# Substitutions in a minibinder against Paramecium glutathione peroxidase

The target is glutathione peroxidase from Paramecium.

Target sequence: MGNSGIRKLWFLDSPVETPFKSIHEINVIDINKSEESLSQYKGQKVLIVNVAIDSPELNDQLNYLKSLPYPVLLFPKCDHTFTYQQIADKLQGFKVYQKVELNGQFTHPLYKFLKRQTPQLYDEKLANGRQIKQDFCKFLISEEGQPIKYLLQNEKL

Starting binder: QSLTREQRRVAVRVMARVFREADGELTPGEIARRAFVEFEREMGEVDPLVFARYAAEVYERLKREAQ

Predicted starting complex, target first:
Amino acid sequence: MGNSGIRKLWFLDSPVETPFKSIHEINVIDINKSEESLSQYKGQKVLIVNVAIDSPELNDQLNYLKSLPYPVLLFPKCDHTFTYQQIADKLQGFKVYQKVELNGQFTHPLYKFLKRQTPQLYDEKLANGRQIKQDFCKFLISEEGQPIKYLLQNEKL
Amino acid sequence: QSLTREQRRVAVRVMARVFREADGELTPGEIARRAFVEFEREMGEVDPLVFARYAAEVYERLKREAQ
């Protein structure tokens, strides 16, 4: 969408409305098209990570994520290059969900919640706008389902 | 700001076709962006945000009907 005005407008966040108080109230769809409730993670910390399977950093990031003592939930970035089977194959060994949009008019409800709860993402120039601008950003989630730490690609827990 | 009745009819038709052709492989935004290209070919230019808001409503209906 680079120079097209249409793509620029679709990256603008709409005002954030979220009825949720915890990720445990949110349903997601896994890579096999099955709906799951994140309430299954009540009582334990989890890590939510947006991933790019075409990134040169993929192998290093996956190796790091495998070393962590938390369940890791992978949300592939939205693109049309790969089928869900190809994504599943590249992310074998992890819990993988369907592709999500992180920003703009079509942001997934989980990421609307995470962004609303993460003050570091606030940009006063974007009127309630909060944007995730890197691959492999990580949200550490408390046992009560609240984001308690936000990490950029090169940051470690 | 809203689409006219004829614009909404075309939006539903194009969204439904792109949704079916995607066969579960595209996100709502990917579907809407593809539908928008086809919509503008048929109906002419429209405010992208007006289309996108309606497309989001249409997507949710299509998803529910497919369940």

All structures and outcomes here are computed predictions, not measurements from an assay.

## Arg33→Leu, Phe36→Met and Glu40→Gln

Compared with the parent (the best design so far, here the starting binder), this mutant shows a loss of predicted affinity. In the parent's second helix, Arg33 lies against target Trp10 and forms a salt bridge with target Glu101. Binder Phe36 touches target Ile6 and Trp10, while binder Glu40 makes no lasting contact.

Leucine cannot form the salt bridge, and methionine has no aromatic ring. Either may matter, but the mutant cannot be placed reliably on the target, and the parent is kept.

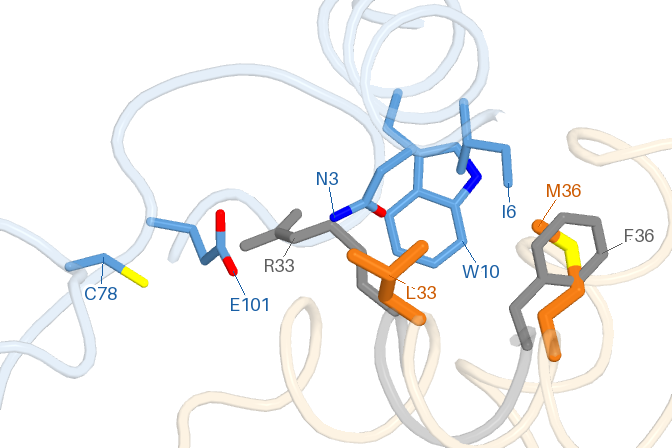
Arg33→Leu and Phe36→Met, with old side chains gray, new ones orange, and target residues including Ile6, Trp10 and Glu101 blue. The close-ups each come from a single predicted structure, whose polar contacts are dashed; the discussion ignores those that don't recur across predictions.

## Ala32→Trp

With Ala32→Trp, the binder is predicted to bind far more loosely. Ala32, in the second helix, fits its methyl group against target Trp10 and Phe106. With tryptophan there, no convincing complex emerges. The likely reason is crowding: a large indole ring needs room that these target side chains already occupy.

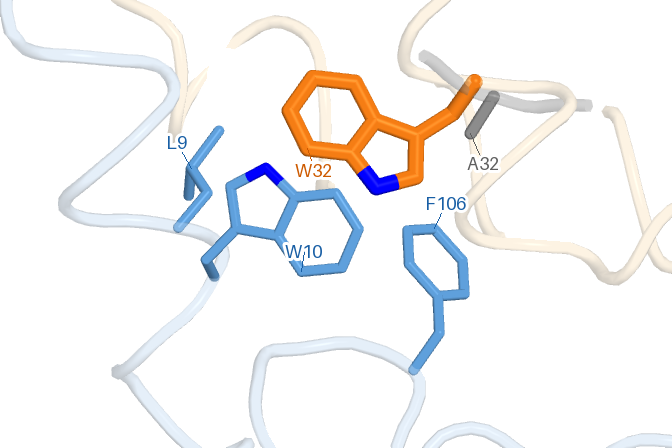
Ala32→Trp beside target Leu9, Trp10 and Phe106.

## Glu25→Gln, Glu30→His and Arg33→Tyr

For this mutant, the computed result is a large loss of binding relative to the parent. Binder Glu25, in the loop before the second helix, rests on target Thr83 and Tyr84 and hydrogen-bonds to the latter's backbone. Binder Glu30 pairs with target Lys99, as binder Arg33 does with target Glu101.

All three charged side chains become largely neutral, which plausibly weakens the polar side of the interface. The mutant's position is uncertain, and no substitution can be singled out.

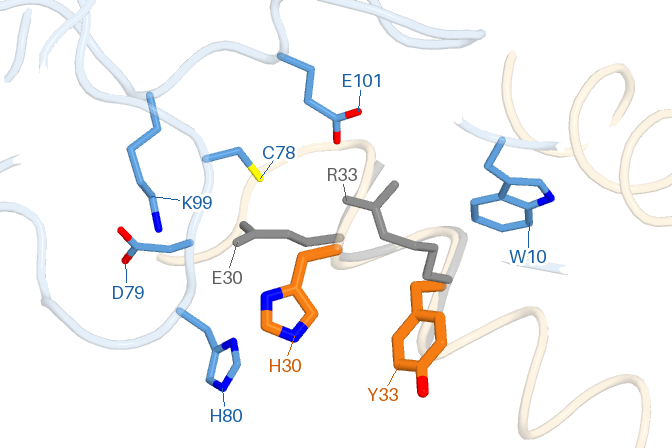
Glu30→His and Arg33→Tyr, overlaid on the parent's pose, near target Trp10, Lys99 and Glu101.

## Glu30→Gln, Arg33→Ile and Ala52→Ile

The binder is modified at these three positions, and its predicted affinity falls sharply. Glutamine and isoleucine lack the charges that paired with target Lys99 and Glu101. In the binder's third helix, Ala52 sits against target Trp10 and Phe106, where a branched isoleucine may not fit. Without a dependable bound structure, lost charge and added bulk both remain possible causes.

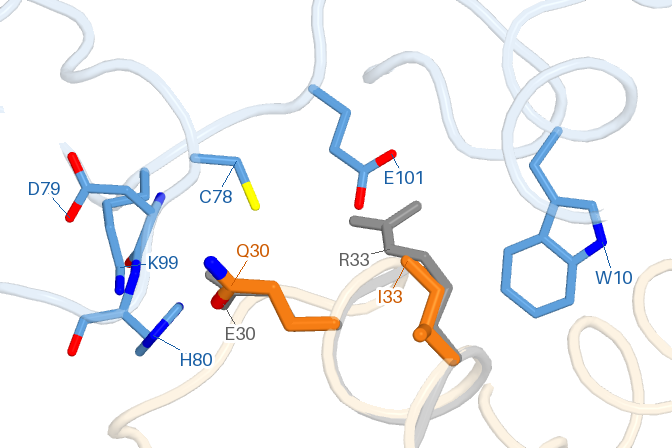
Glu30→Gln and Arg33→Ile, overlaid on the parent's pose, near target Trp10, Cys78, Lys99 and Glu101.

## Phe36→His

Compared with the parent, the binder carrying Phe36→His shows essentially no change in predicted affinity. Phenylalanine lies against target Ile6 and Trp10, whereas histidine only grazes Trp10. Binder Pro48 also loses touch with target Ile6. Since the thinner packing costs so little, position 36 probably contributes only modestly. The substitution is not carried forward.

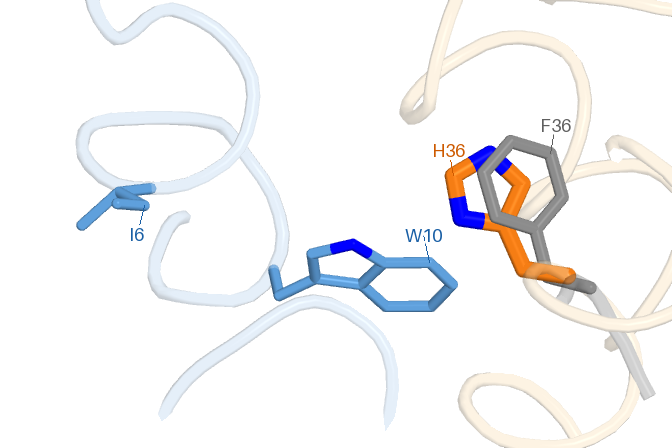
Phe36→His beside target Ile6 and Trp10.

## Thr27→Trp

With Thr27→Trp, the binder is expected to hold the target more loosely. Thr27, in the binder's loop, nestles against target Cys78 and Lys99 and hydrogen-bonds to target Glu101. Tryptophan removes the hydroxyl and adds considerable bulk, and the mutant has no well-defined placement. A small polar residue appears better suited here.

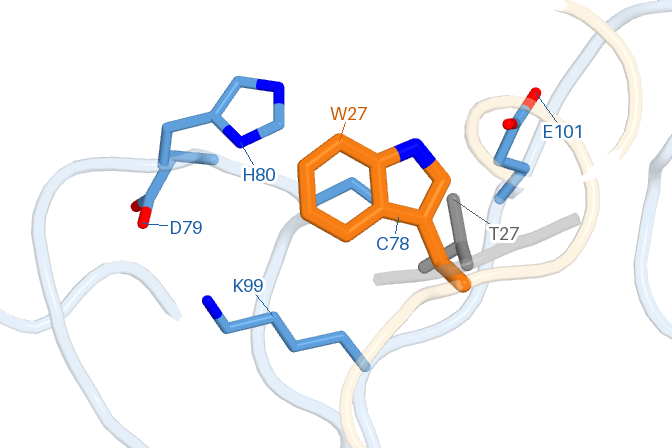
Thr27→Trp among target Cys78, His80, Lys99 and Glu101.

## Glu25→Lys, Glu30→Gln and Ala56→Val

Modelled binding for this mutant comes out far below the parent's. The backbone of binder Glu25 hydrogen-bonds to target Lys99, and binder Glu30 forms a salt bridge with that same lysine. Replacing both acids, one with a positive residue, may make this region less welcoming to it. Valine also enlarges binder position 56, where alanine meets target Phe106. The complex is too uncertain to distinguish these effects.

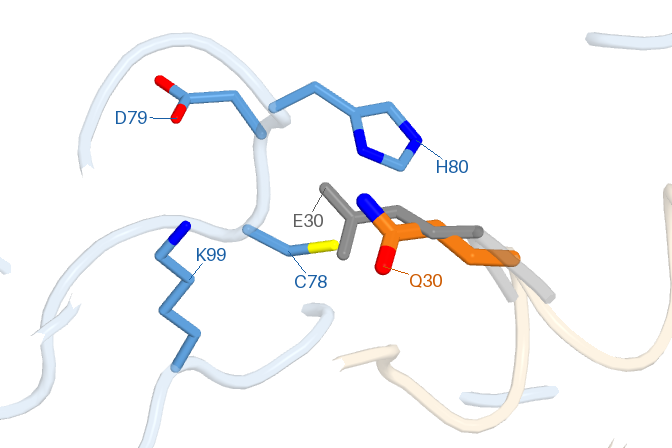
Glu30→Gln near target Cys78, Asp79, His80 and Lys99.

## Glu25→Lys, Glu30→Arg and Leu49→Glu

Through these substitutions, predicted affinity drops steeply. Both binder acids near target Lys99 become positive and could repel it. Binder Leu49, in the third helix, covers target Leu9, and glutamate is a poor chemical match for that nonpolar partner. These remain inferences, because no clear binding arrangement is found.

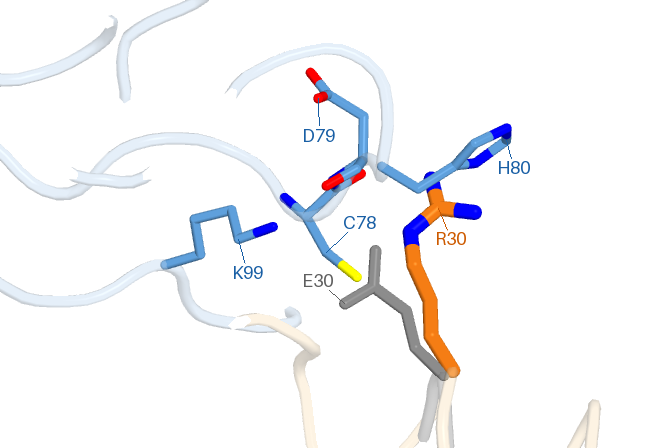
Glu30→Arg, overlaid on the parent's pose, near target Cys78, Asp79, His80 and Lys99.

## Arg33→Phe, Phe51→Ala and Ala52→Val

Relative to the parent, this mutant shows a large loss of predicted affinity. All three original binder residues touch target Trp10. Phenylalanine at 33 gives up the charge that pairs with target Glu101, alanine at 51 removes a ring, and valine at 52 adds bulk. The mutant does not dock convincingly, perhaps because the combination reshapes the pocket that receives the tryptophan.

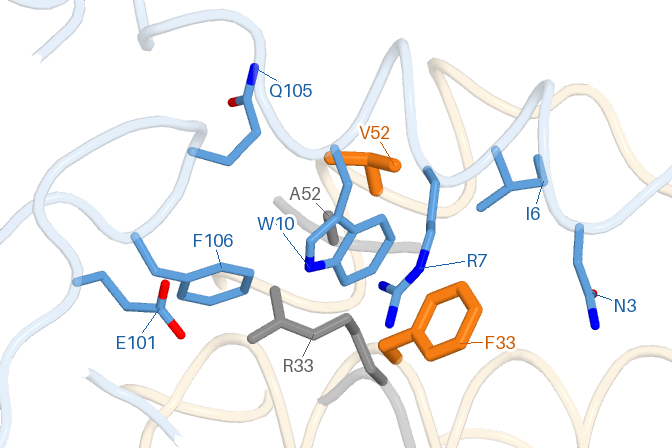
Arg33→Phe and Ala52→Val around target Trp10, Glu101, Gln105 and Phe106.

## Pro48→Val

With Pro48→Val, the binder is predicted to bind far more tightly. Pro48, at the start of the third helix, contacts target Ile6, Leu9 and Trp10, and its backbone hydrogen-bonds to Trp10. Valine keeps the packing partners but loses the hydrogen bond, while binder Arg33 gains a contact with target Phe11.

These contacts alone hardly explain so large a gain. Replacing proline's constrained ring may let the helix settle better against this nonpolar patch. The mutant becomes the parent.

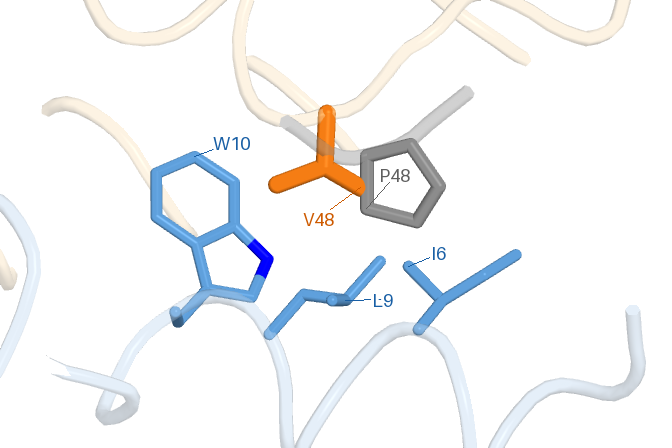
Pro48→Val beside target Ile6, Leu9 and Trp10.

## Arg33→Ala

For Arg33→Ala, the computed result is a large loss of binding against the new parent. Binder Arg33 now lies along target Trp10 and Phe11 while pairing with target Glu101. Alanine has neither the reach nor the charge, and the mutant finds no settled position. This single substitution isolates the arginine's importance, although it does not separate packing from the salt bridge.

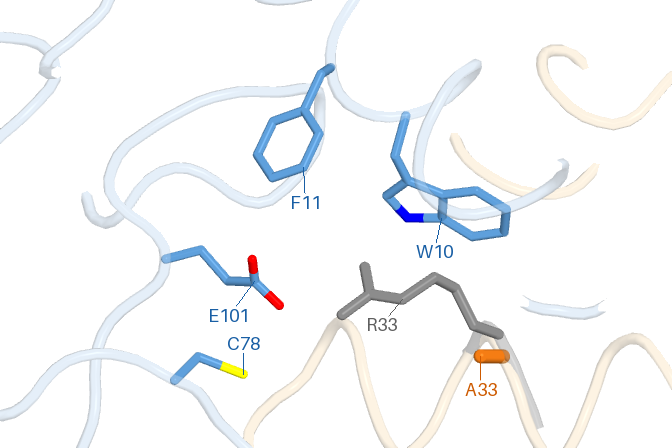
Arg33→Ala among target Trp10, Phe11, Cys78 and Glu101.

## Glu30→Val, Phe36→Tyr and Lys63→Tyr

The binder takes these three substitutions, and its predicted affinity rises. In the current parent, Glu30 touches target Cys78 and His80 and no longer forms a salt bridge with target Lys99, so its charge may be dispensable. Valine retains the His80 contact and a backbone hydrogen bond to target Glu101.

Binder Tyr36 rests on target Trp10, as phenylalanine did. In the binder's third helix, Tyr63 reaches target Ile29, whereas lysine had no stable partner. Binder Val48 loses contact with target Leu9. The added packing at position 63 could explain the gain, but no mutant tests it alone. All three substitutions pass into the new parent.

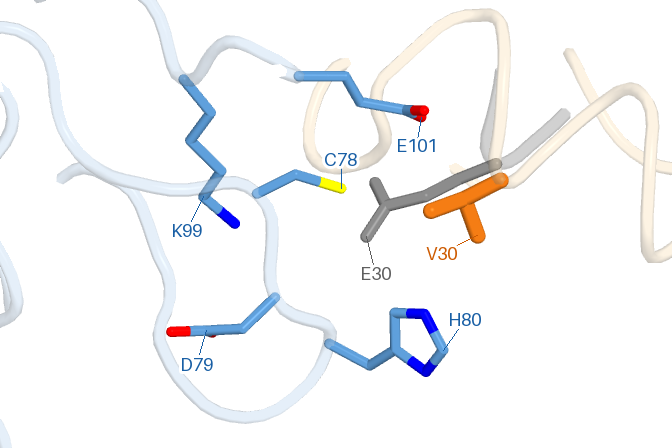
Glu30→Val near target Cys78, His80, Lys99 and Glu101.

## Val48→Pro

Compared with the parent, the binder carrying Val48→Pro shows a large loss of predicted affinity. Valine sits against target Ile6 and Trp10, whereas the restored proline merely brushes target Ile6 and Leu9. The preference for valine therefore holds in two backgrounds, possibly because it seats this end of the helix better.

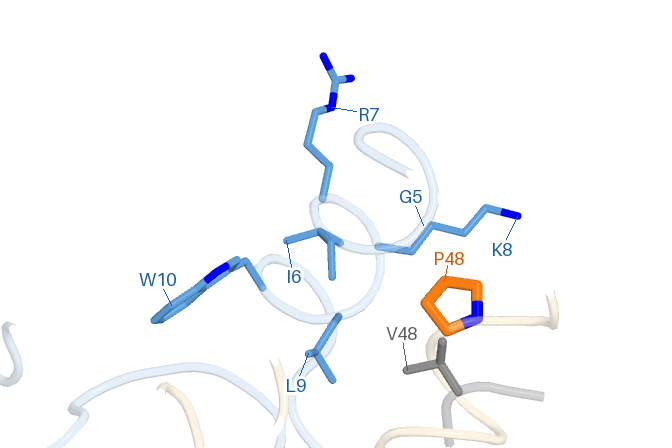
Val48→Pro along the target stretch from Gly5 to Trp10.

## Gly29→Met

With Gly29→Met, the binder is expected to bind much more weakly. Binder Gly29, early in the second helix, makes a backbone hydrogen bond to target Glu101. Having no side chain probably permits that close approach. Methionine may obstruct it, consistent with the absence of a reliable bound model.

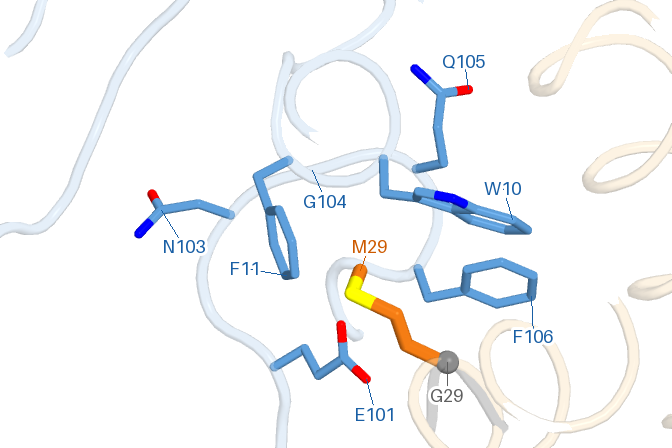
Gly29→Met, overlaid on the parent's pose, near target Trp10, Phe11, Glu101 and Phe106.

## Pro28→Asn, Arg33→Tyr and Tyr36→Arg

Modelled binding for this mutant falls well short of the parent's. Binder Pro28 sets its nonpolar ring against target Phe106, a role that suits polar asparagine poorly. Binder Arg33 and Tyr36 both touch target Trp10, and swapping them moves the positive charge from the position that pairs with target Glu101. Losing Arg33 might suffice, given the alanine result, but the mutant's own contacts are unresolved.

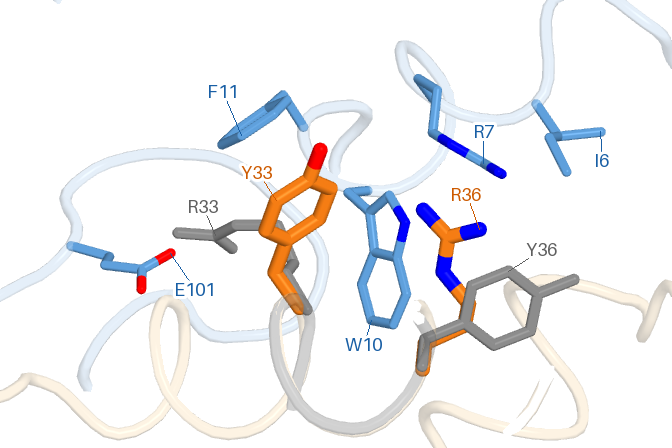
Arg33→Tyr and Tyr36→Arg, overlaid on the parent's pose, near target Trp10, Phe11 and Glu101.

## Gly24→Glu, Ala32→Met and Ala52→Glu

With the binder modified in this way, predicted affinity falls greatly. Binder Gly24, in the loop, only skims target Lys33 and Tyr84. Both binder alanines lie against target Trp10 and Phe106, and Ala52 also meets target Gln105. Longer side chains probably crowd this patch, and glutamate at 52 could bury a charge. No trustworthy complex is available to confirm either idea.

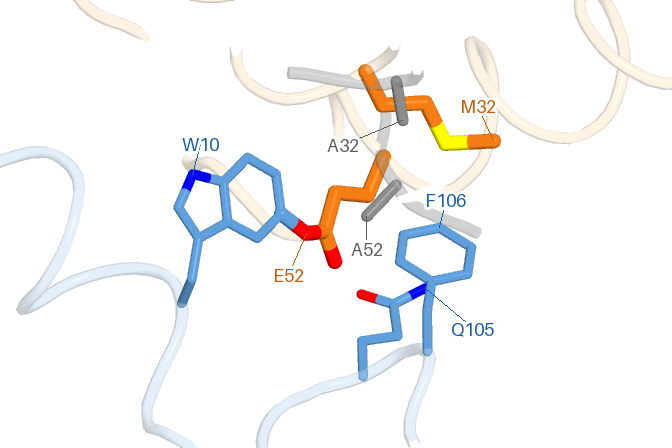
Ala52→Glu and Ala32→Met beside target Trp10, Gln105 and Phe106.

## Phe51→Val

Relative to the parent, the binder carrying Phe51→Val shows a large loss of predicted affinity. Phe51 presents a broad ring to target Trp10 from the binder's third helix. Valine is also hydrophobic, yet the mutant's placement becomes uncertain, suggesting that reach or aromatic surface matters here. The parent stays.

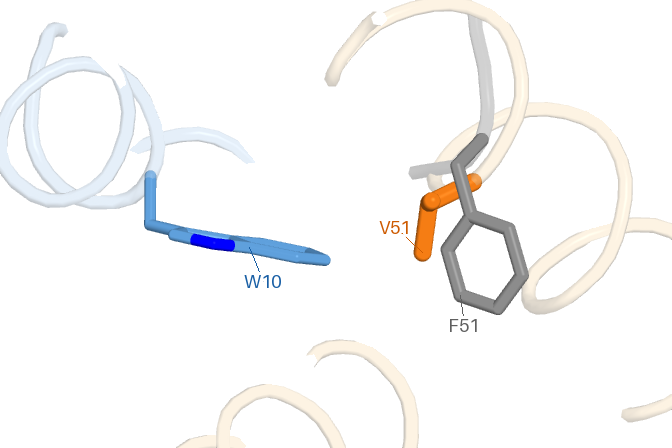
Phe51→Val, overlaid on the parent's pose, beside target Trp10.

## The resulting design

The best design carries Glu30→Val, Phe36→Tyr, Pro48→Val and Lys63→Tyr. Its interface is modelled with confidence, and its predicted binding is far better than the starting binder's.

Final binder: QSLTREQRRVAVRVMARVFREADGELTPGVIARRAYVEFEREMGEVDVLVFARYAAEVYERLYREAQ

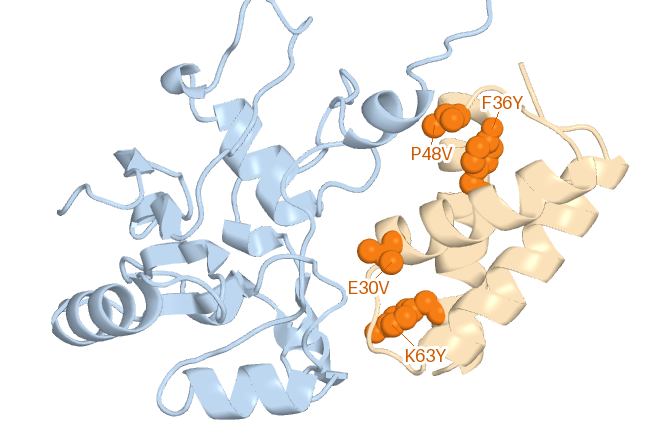
The final complex, with the target pale blue, the binder pale orange, and side chains that differ from the start as orange spheres.

## What this target wants from a binder

The predictions favor a binder that surrounds target Trp10 and Phe106 with carefully sized side chains: small alanines at 32 and probably 52, an aromatic ring at 51, and valine rather than proline at 48. They also favor polar partners for target Glu101, supplied by binder Arg33, Thr27 and the backbone of Gly29.

Binder position 36 is more tolerant, accepting phenylalanine, histidine or tyrosine, and position 30 need not be acidic. Binder Tyr63 extends the interface to target Ile29, although its benefit is seen only together with Val30 and Tyr36.

The predictions disfavor bulk at binder positions 27, 29 and 32, removal of Arg33, and shrinking Phe51. With less certainty, because those substitutions come in combinations, they also disfavor enlarging binder Ala52 or placing positive charges near target Lys99.